The target is a ribonuclease H family protein from Bdellovibrio, or possibly one domain of it.

Target sequence: MISFLRSLFKKKNNYQIYTDGSLKKNKGAWAFLILQNGRIICEKSGKEAGTTSLRMELKAAIEALKQVPMDSCITLHSDSRILIDTASKDMFQWQKNNWLKTKHRKIPDIDLVKELYYLTLNHKTEWKWVKAHSGNPNNERCDELCRLAH

Starting minibinder: DEEELEEAAEAFARLAARADDADLPSSPALEAELEIARRFLSRRPGPIREDAIAFYEGYKEGRYTPRQAIWFLVGIFKQYLREELGITEDQ

The two are predicted to dock like this:
């Protein structure tokens, strides 16, 4: 039983992911790149009306995580400090606190935060912040994909 | 209850084995496994129960594909294993 249950946590493959989300007036865009062994193996973007910048950042990460096999080892890069803080720290504290920031305050976009949380549990994800517009070609490609999706 | 956990673990194992099938269709066998998973998790306290019910209801309402439902419910089960049983990946 215990050995079998531990097999549910076995990690398999390594991926690098870059994500970006943007909002232009009331039109949102999200994008991601997935690399394996230094090669781009997937890039996608999408758009959404009536949304927020935070939802687009969350959506980009969620959509990227759904594209890699379960139990992958992932380094996910984003230029959103809010996404990085949410994914690497805050959502774990919120889940322990019955999905509340405080006893009386709700978490914005909790529907997407919960999706991200349980997807992250099926991977070993390291979250890395990257400075926007700093010459990283993969981050710049995500930014371009967002502009084209608008 | 050890028998309840064993039934659930077998269902989660069969679900996890299908998790990487991008075109996984709904089927009576898959629905039965998802129901076992939902039932087990819905008997747990707190966020485990609430989150499992919400994701399963989202699946039944058509908001998630079968593959996504597998991902969410397996993730919730891993949270249960970590928190309640102290079971994690080997070092």
């Amino acid at each position: 039983m215990i050995s079998f249950l531990r097999s549910l946590f076995k990690k398999k493959n390594n991926y690098q992911i870059y994500t970006d989300g943007s909002l232009k007036k009331n039109k949102g865009a999200w994008a991601f790149l997935i690399l394996q062994n230094g090669r781009i193996i997937c890039e996608k973007s999408g758009k959404e009306a009536g949304t927020t910048s935070l939802r687009m950042e969350l959506k980009a990460a969620i959509e990227a995580l759904k594209q890699v096999p379960m139990d992958s080892c992932i380094t996910l890069h984003s230029d959103s400090r809010i996404l990085i803080d949410t994914a690497s720290k805050d959502m774990f504290q919120w889940q322990k606190n019955n999905w509340l920031k405080t006893k009386h305050r709700k978490i914005p976009d909790i529907d997407l935060v919960k999706e991200l949380y349980y997807l992250t549990l099926n991977h070993k994800t390291e979250w890395k912040w990257v400075k926007a517009h700093s010459g990283n070609p993969n981050n710049e490609r995500c930014d371009e994909l967002c502009r084209l999706a608008h | 209850d050890e028998e309840e956990l064993e039934e659930a673990a077998e269902a989660f194992a069969r679900l996890a084995a299908r998790a990487d099938d991008a075109d996984l269709p709904s089927s009576p066998a898959l629905e039965a496994e998802l129901e076992i998973a939902r039932r087990f998790l819905s008997r747990r306290p707190g966020p485990i129960r609430e989150d499992a019910i919400a994701f399963y209801e989202g699946y039944k309402e058509g908001r998630y594909t079968p593959r996504q439902a597998i991902w969410f419910l397996v993730g919730i089960f891993k949270q249960y294993l970590r928190e309640e049983l102290g079971i994690t990946e080997d070092q």

Every structure here, and every verdict on whether binding improves, worsens or holds, is computed rather than measured.

## Asp20 and Phe72

The binder's loop residue Asp20 touches target Pro69 and hydrogen-bonds to the Met70 backbone, while its Phe72 rests on target Glu115 and Leu119. What do D20I and F72H do together?

Predicted affinity falls sharply. Ile20 finds no lasting partner, and His72 keeps only Glu115. Isoleucine cannot hydrogen-bond through its side chain, and histidine is a more polar neighbor for leucine, so either mutation could be responsible.

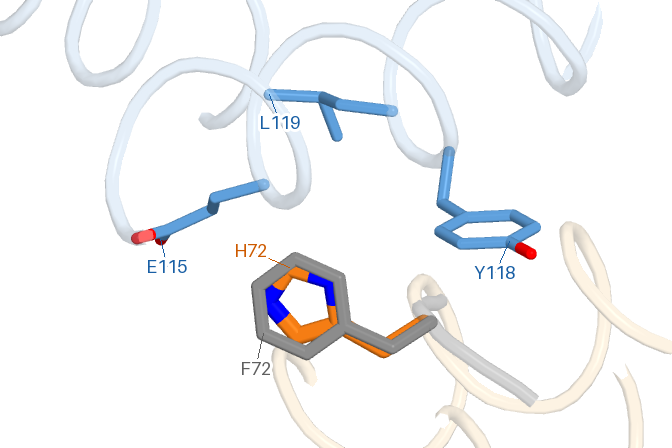
F72H is shown with target Glu115, Tyr118 and Leu119, with the old side chain gray, the new one orange and target residues blue. Here and below, any dashes link polar atoms that lie close in one sampled model; the description keeps to bonds found in a majority of the models.

## Lys78

Lys78, on binder helix 4, forms a salt bridge with target Asp71, hydrogen-bonds to Asn122 and the Leu8 backbone, and lies against Leu8 and Phe9. How does K78A fare?

It is a large predicted loss. Ala78 touches only target Phe9, probably because a methyl group lacks the reach and charge to serve those polar partners.

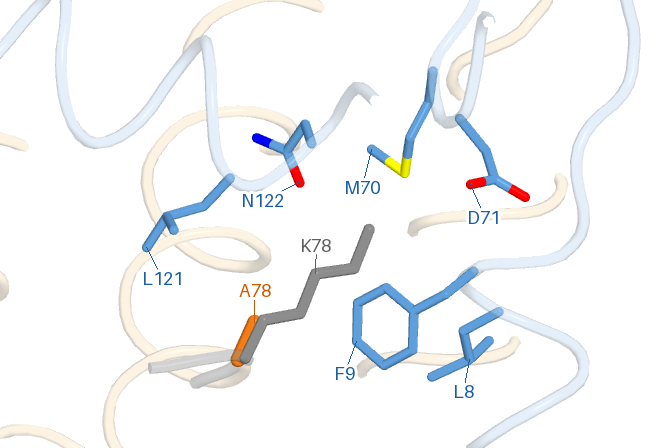
K78A is shown with target Leu8, Phe9, Asp71 and Asn122.

## Glu50 and Gly75

Binder Glu50, on helix 3, has no steady contact, and Gly75, on helix 4, grazes target Tyr118, Leu121 and Asn122. What follows from E50I with G75R?

The mutant comes out far behind in the prediction, with no reliable bound arrangement. Arginine may not fit where glycine lets the helix approach the target, though E50I could contribute.

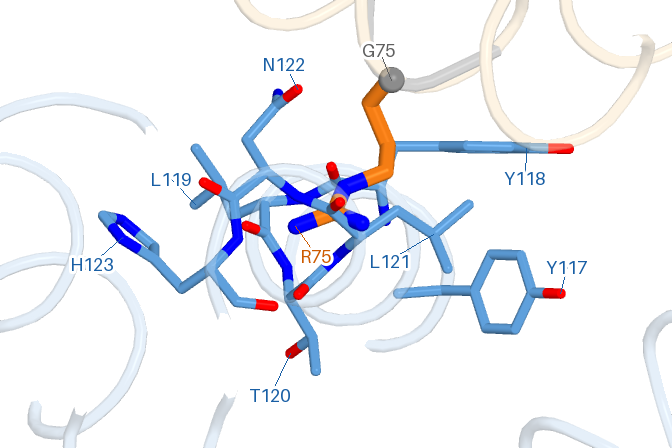
G75R, laid onto the parent's pose, is shown with target Tyr118, Leu121 and Asn122.

## Asp90

Asp90, in the binder's tail, has no regular target partner. Does lengthening it with D90E matter?

Predicted binding is essentially unchanged. Glu90 only brushes target Arg6, suggesting that the same charge on a longer arm adds little here.

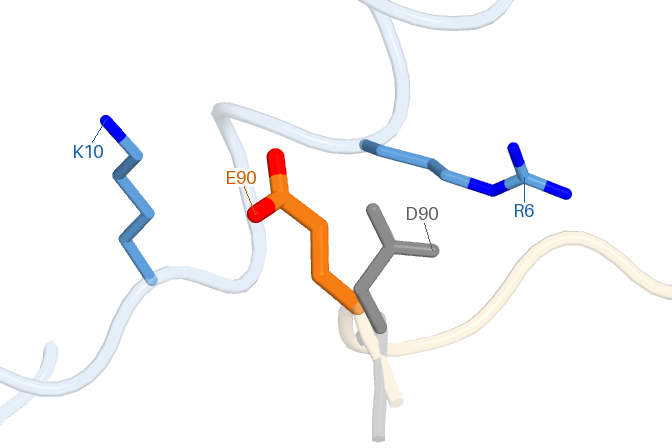
D90E is shown with target Arg6 and Lys10.

## Phe77 and Lys78

Binder Phe77 leans on target Leu5 and Leu8, beside Lys78 and its bridge to target Asp71. Where do F77K and K78R lead?

This mutant is superior by the score and becomes the parent. Lys77 has no stable contact, while Arg78 keeps the bridge and hydrogen-bonds to the target's Leu121 backbone. Arginine's broad, hydrogen-bonding tip may suit this site, but the pair alone cannot establish that.

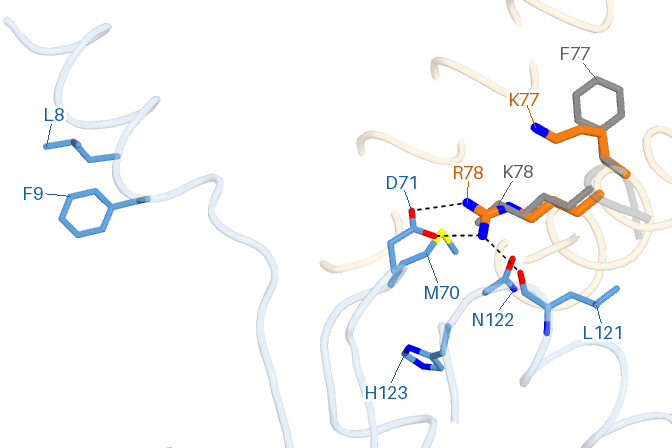
K78R and F77K are shown with target Leu8, Asp71, Leu121 and Asn122.

## Lys77

The parent's Lys77 makes no consistent contact with the target. What happens when K77Y puts a ring there?

Predicted affinity rises, and Tyr77 is carried forward. It has no steady target contact in this model either, so the contacts leave the gain unexplained.

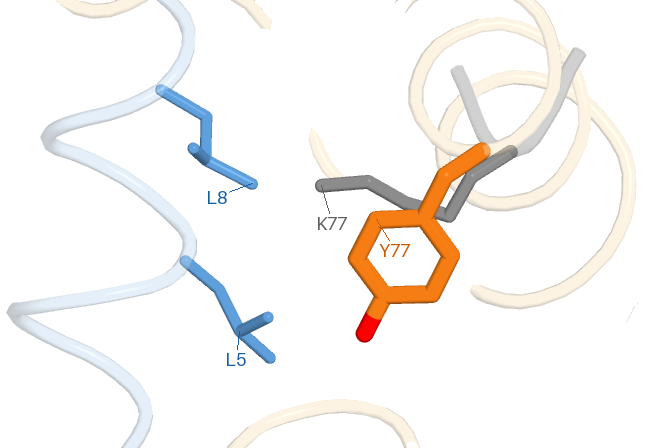
K77Y is shown with target Leu5 and Leu8.

## Ala9 and Arg78

Ala9, on binder helix 1, currently has no firm contact. The parent's Arg78 bridges to target Asp71, hydrogen-bonds to Leu121 and Asn122, and touches Leu8 and Met70. How do A9W and R78A compare?

Predicted binding is much weaker. Trp9 reaches target Phe4, but Ala78 merely skims Leu5 and Leu121. Given K78A, the missing polar network is the likelier cause.

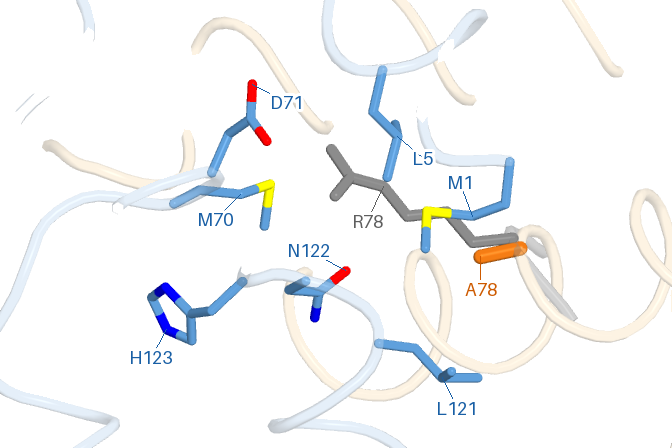
R78A is shown with target Leu5, Met70, Asp71, Leu121 and Asn122.

## Pro45

Pro45 lies in a binder loop with no lasting hold on the target. What does P45S change?

The prediction stays about level, and the parent stands. Ser45 has no partner either, though nearby binder Pro47 gains contact with target Trp99. Position 45 is probably too remote to matter much.

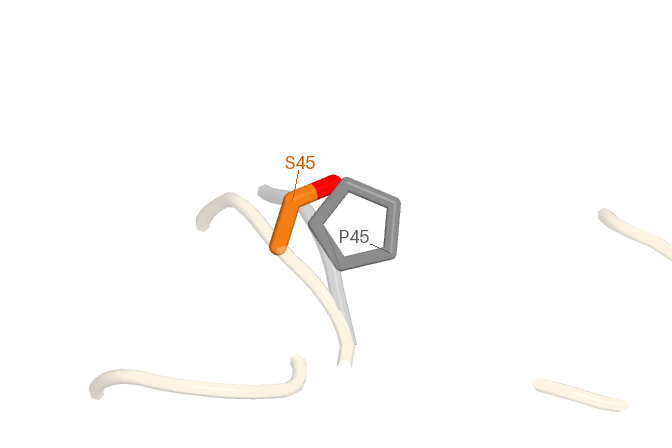
P45S is shown, with no target residue close enough to draw.

## Gln68 and Asp90

Gln68, on binder helix 4, lightly touches target Lys66, and binder Asp90 remains unpartnered. What comes of Q68R with D90E?

The result is a large predicted loss. Arg68 forms a salt bridge with target Glu115 but brings positive charge close to Lys66, and binder Phe55 and Tyr64 lose their contacts with Glu115. Glu90 stays free and was neutral earlier, so Arg68 is the likely cause, perhaps through repulsion and competition for Glu115.

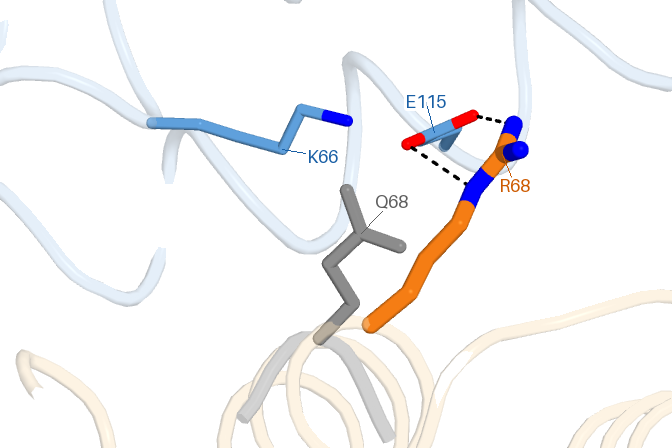
Q68R is shown with target Lys66 and Glu115.

## Arg78

The parent's Arg78 links target Asp71, Asn122 and the Leu121 backbone. With the charge held constant, how does R78K perform?

It is inferior by the score. Lys78 retains target Asp71 and Asn122 but bonds to the Leu8 backbone instead of Leu121, and loses contact with Met70. This single mutation isolates a preference for arginine, plausibly because its wider tip ties those neighboring residues together.

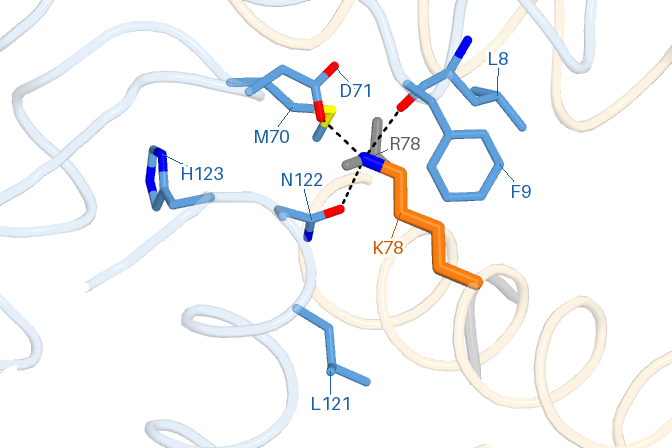
R78K is shown with target Leu8, Met70, Asp71, Leu121 and Asn122.

## Gln68 and Leu81

On binder helix 4, Gln68 grazes target Lys66 and Leu81 rests on target Leu5. What is the effect of Q68M with L81I?

The mutant comes out ahead in the prediction and is the new parent. Met68 settles against target Lys66, and Ile81 meets Met1, Phe4 and Leu5. Uncharged methionine may suit lysine's hydrocarbon stem, and isoleucine may fit the oily start of the target, but their shares cannot be separated.

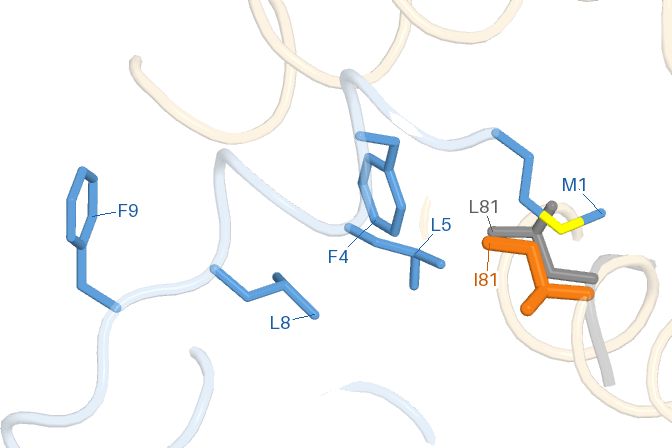
L81I is shown with target Met1, Phe4 and Leu5.

## Phe72 and Gly75

Binder Phe72 covers target Glu115 and Leu119, while Gly75 sits just within reach of target Tyr118, Leu121 and Asn122. How does the interface take F72L and G75L?

Predicted affinity drops steeply, and no dependable pose emerges. Crowding at position 75 would fit both this mutant and the one carrying G75R, although losing the Phe72 ring may also matter.

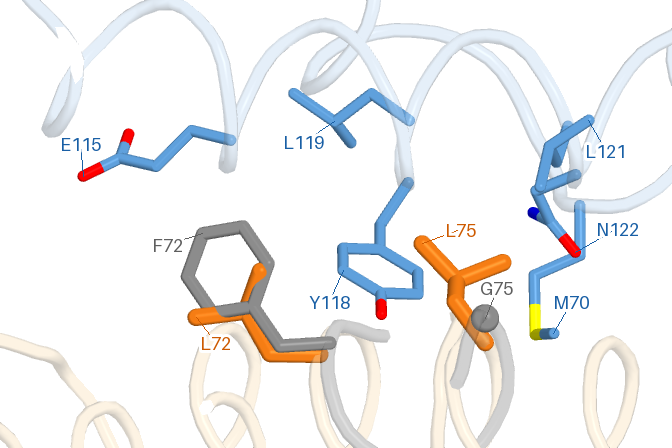
G75L and F72L are shown with target Glu115, Tyr118, Leu119 and Asn122.

## Ile76 and Arg78

Binder Ile76 lies against target Tyr118, and Arg78 bonds to target Asp71, Leu121 and Asn122. Where does I76L with R78K land?

Predicted binding is weaker. Leu76 still touches target Tyr118, while Lys78 again trades the Leu121 backbone for that of Leu8. The earlier result for R78K could account for this, leaving the effect of I76L uncertain.

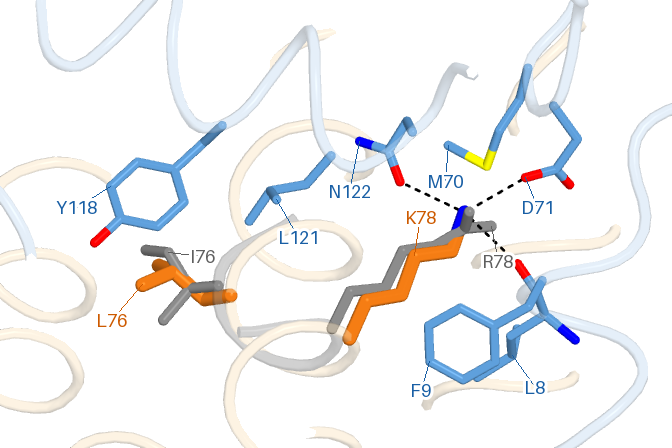
R78K and I76L are shown with target Leu8, Asp71, Tyr118 and Leu121.

## Trp71 and Ile81

Trp71, on binder helix 4, spreads over target Pro69, Met70, Leu119, Asn122 and His123, and binder Ile81 touches Met1, Phe4 and Leu5. What do W71R and I81L bring?

The mutant roughly ties the parent in the prediction and is not kept. Arg71 holds target Met70 and hydrogen-bonds to the Lys66 and Val68 backbones, while Leu81 has no steady contact. The new bonds may offset the lost packing.

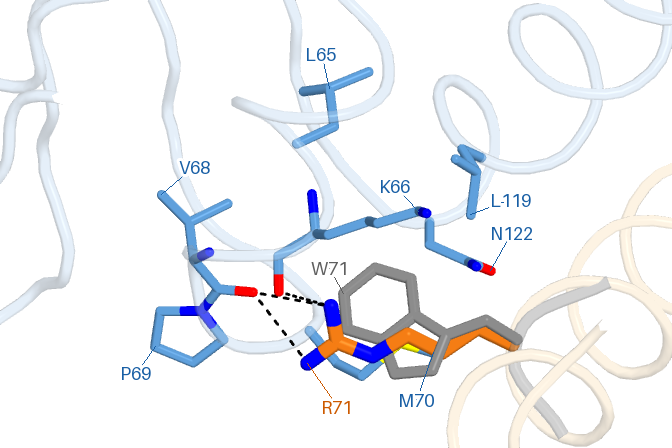
W71R is shown with target Lys66, Val68, Pro69 and Met70.

## Phe55 and Arg78

Phe55, on binder helix 3, rests across target Lys114, Glu115 and Tyr118, and binder Arg78 pairs with target Asp71. What about F55Q with R78E?

The mutant is far inferior by the score and has no trustworthy placement on the target. Glu78 would be expected to repel target Asp71, and Gln55 gives up an aromatic surface, so both may contribute.

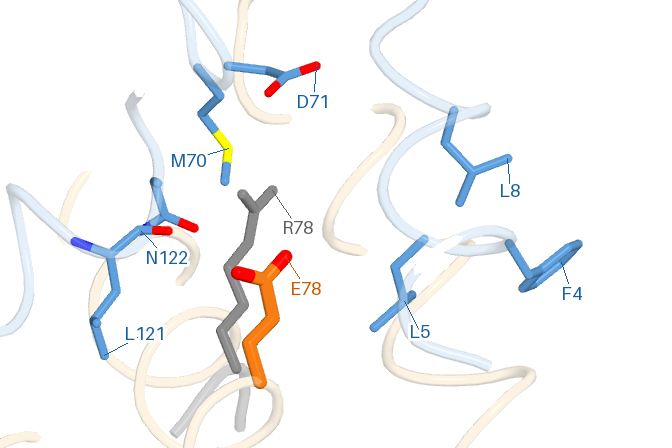
R78E is shown with target Asp71, Leu121 and Asn122.

## Ala9 and Leu85

The parent's Ala9, on helix 1, and Leu85, on helix 4, both touch target Met1. What results from enlarging them with A9I and L85W?

There is no clear predicted gain or loss, so the parent remains. Neither new side chain keeps a steady contact, suggesting that these touches at the target's tip contribute little.

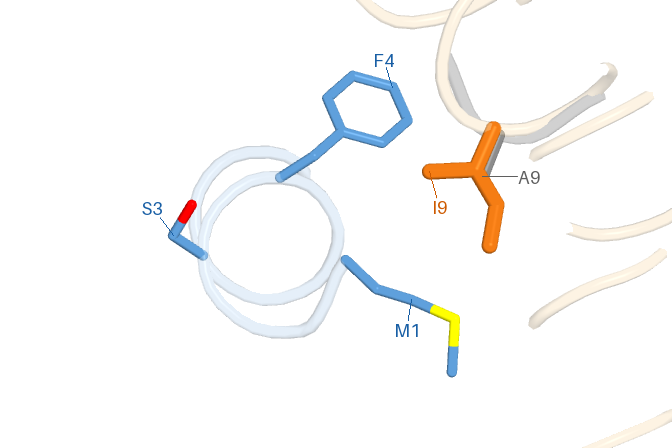
A9I is shown with target Met1, Ser3 and Phe4.

## The resulting design

The best design carries Q68M, F77Y, K78R and L81I. It comes out far ahead of the start in the prediction, with a confidently modelled interface.

Final sequence: DEEELEEAAEAFARLAARADDADLPSSPALEAELEIARRFLSRRPGPIREDAIAFYEGYKEGRYTPRMAIWFLVGIYRQYIREELGITEDQ

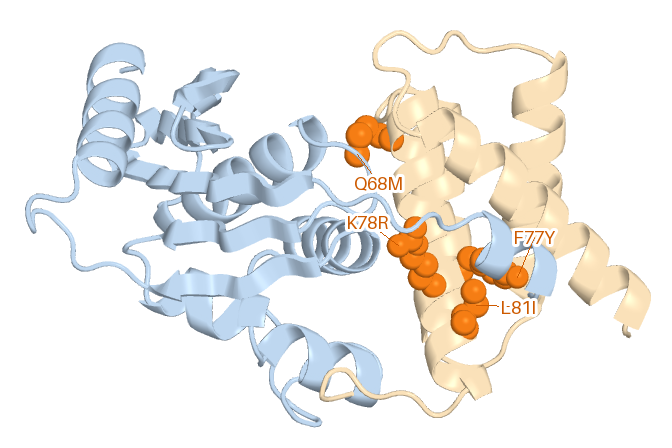
The final complex is shown with the target pale blue, the binder pale orange and side chains that differ from the start as orange spheres.

## What the target wants

The predictions favor a binder that grips mainly through helix 4, with arginine at position 78 joining target Asp71, Asn122 and the Leu121 backbone. Lysine there is predicted to bind less well, and every mutant with alanine or glutamate falls far behind.

Tyrosine is favored over lysine at binder position 77, and it meets target Phe4 in the final model. Nonpolar Met68 against target Lys66 and Ile81 against Met1, Phe4 and Leu5 are favored as a pair. Binder position 71 appears to accept either tryptophan's packing or arginine's backbone bonds. Binder Asp51, which bonds to target Trp99, Lys114 and Tyr118, and Gln79, which bonds to Gln95 and Tyr117, also support the modelled interface but are untested.

On the evidence of paired mutations, the predictions favor keeping binder Asp20, the rings of Phe55 and Phe72, and the tiny Gly75. They argue against arginine at position 68, bulk at 75 and negative charge facing target Asp71.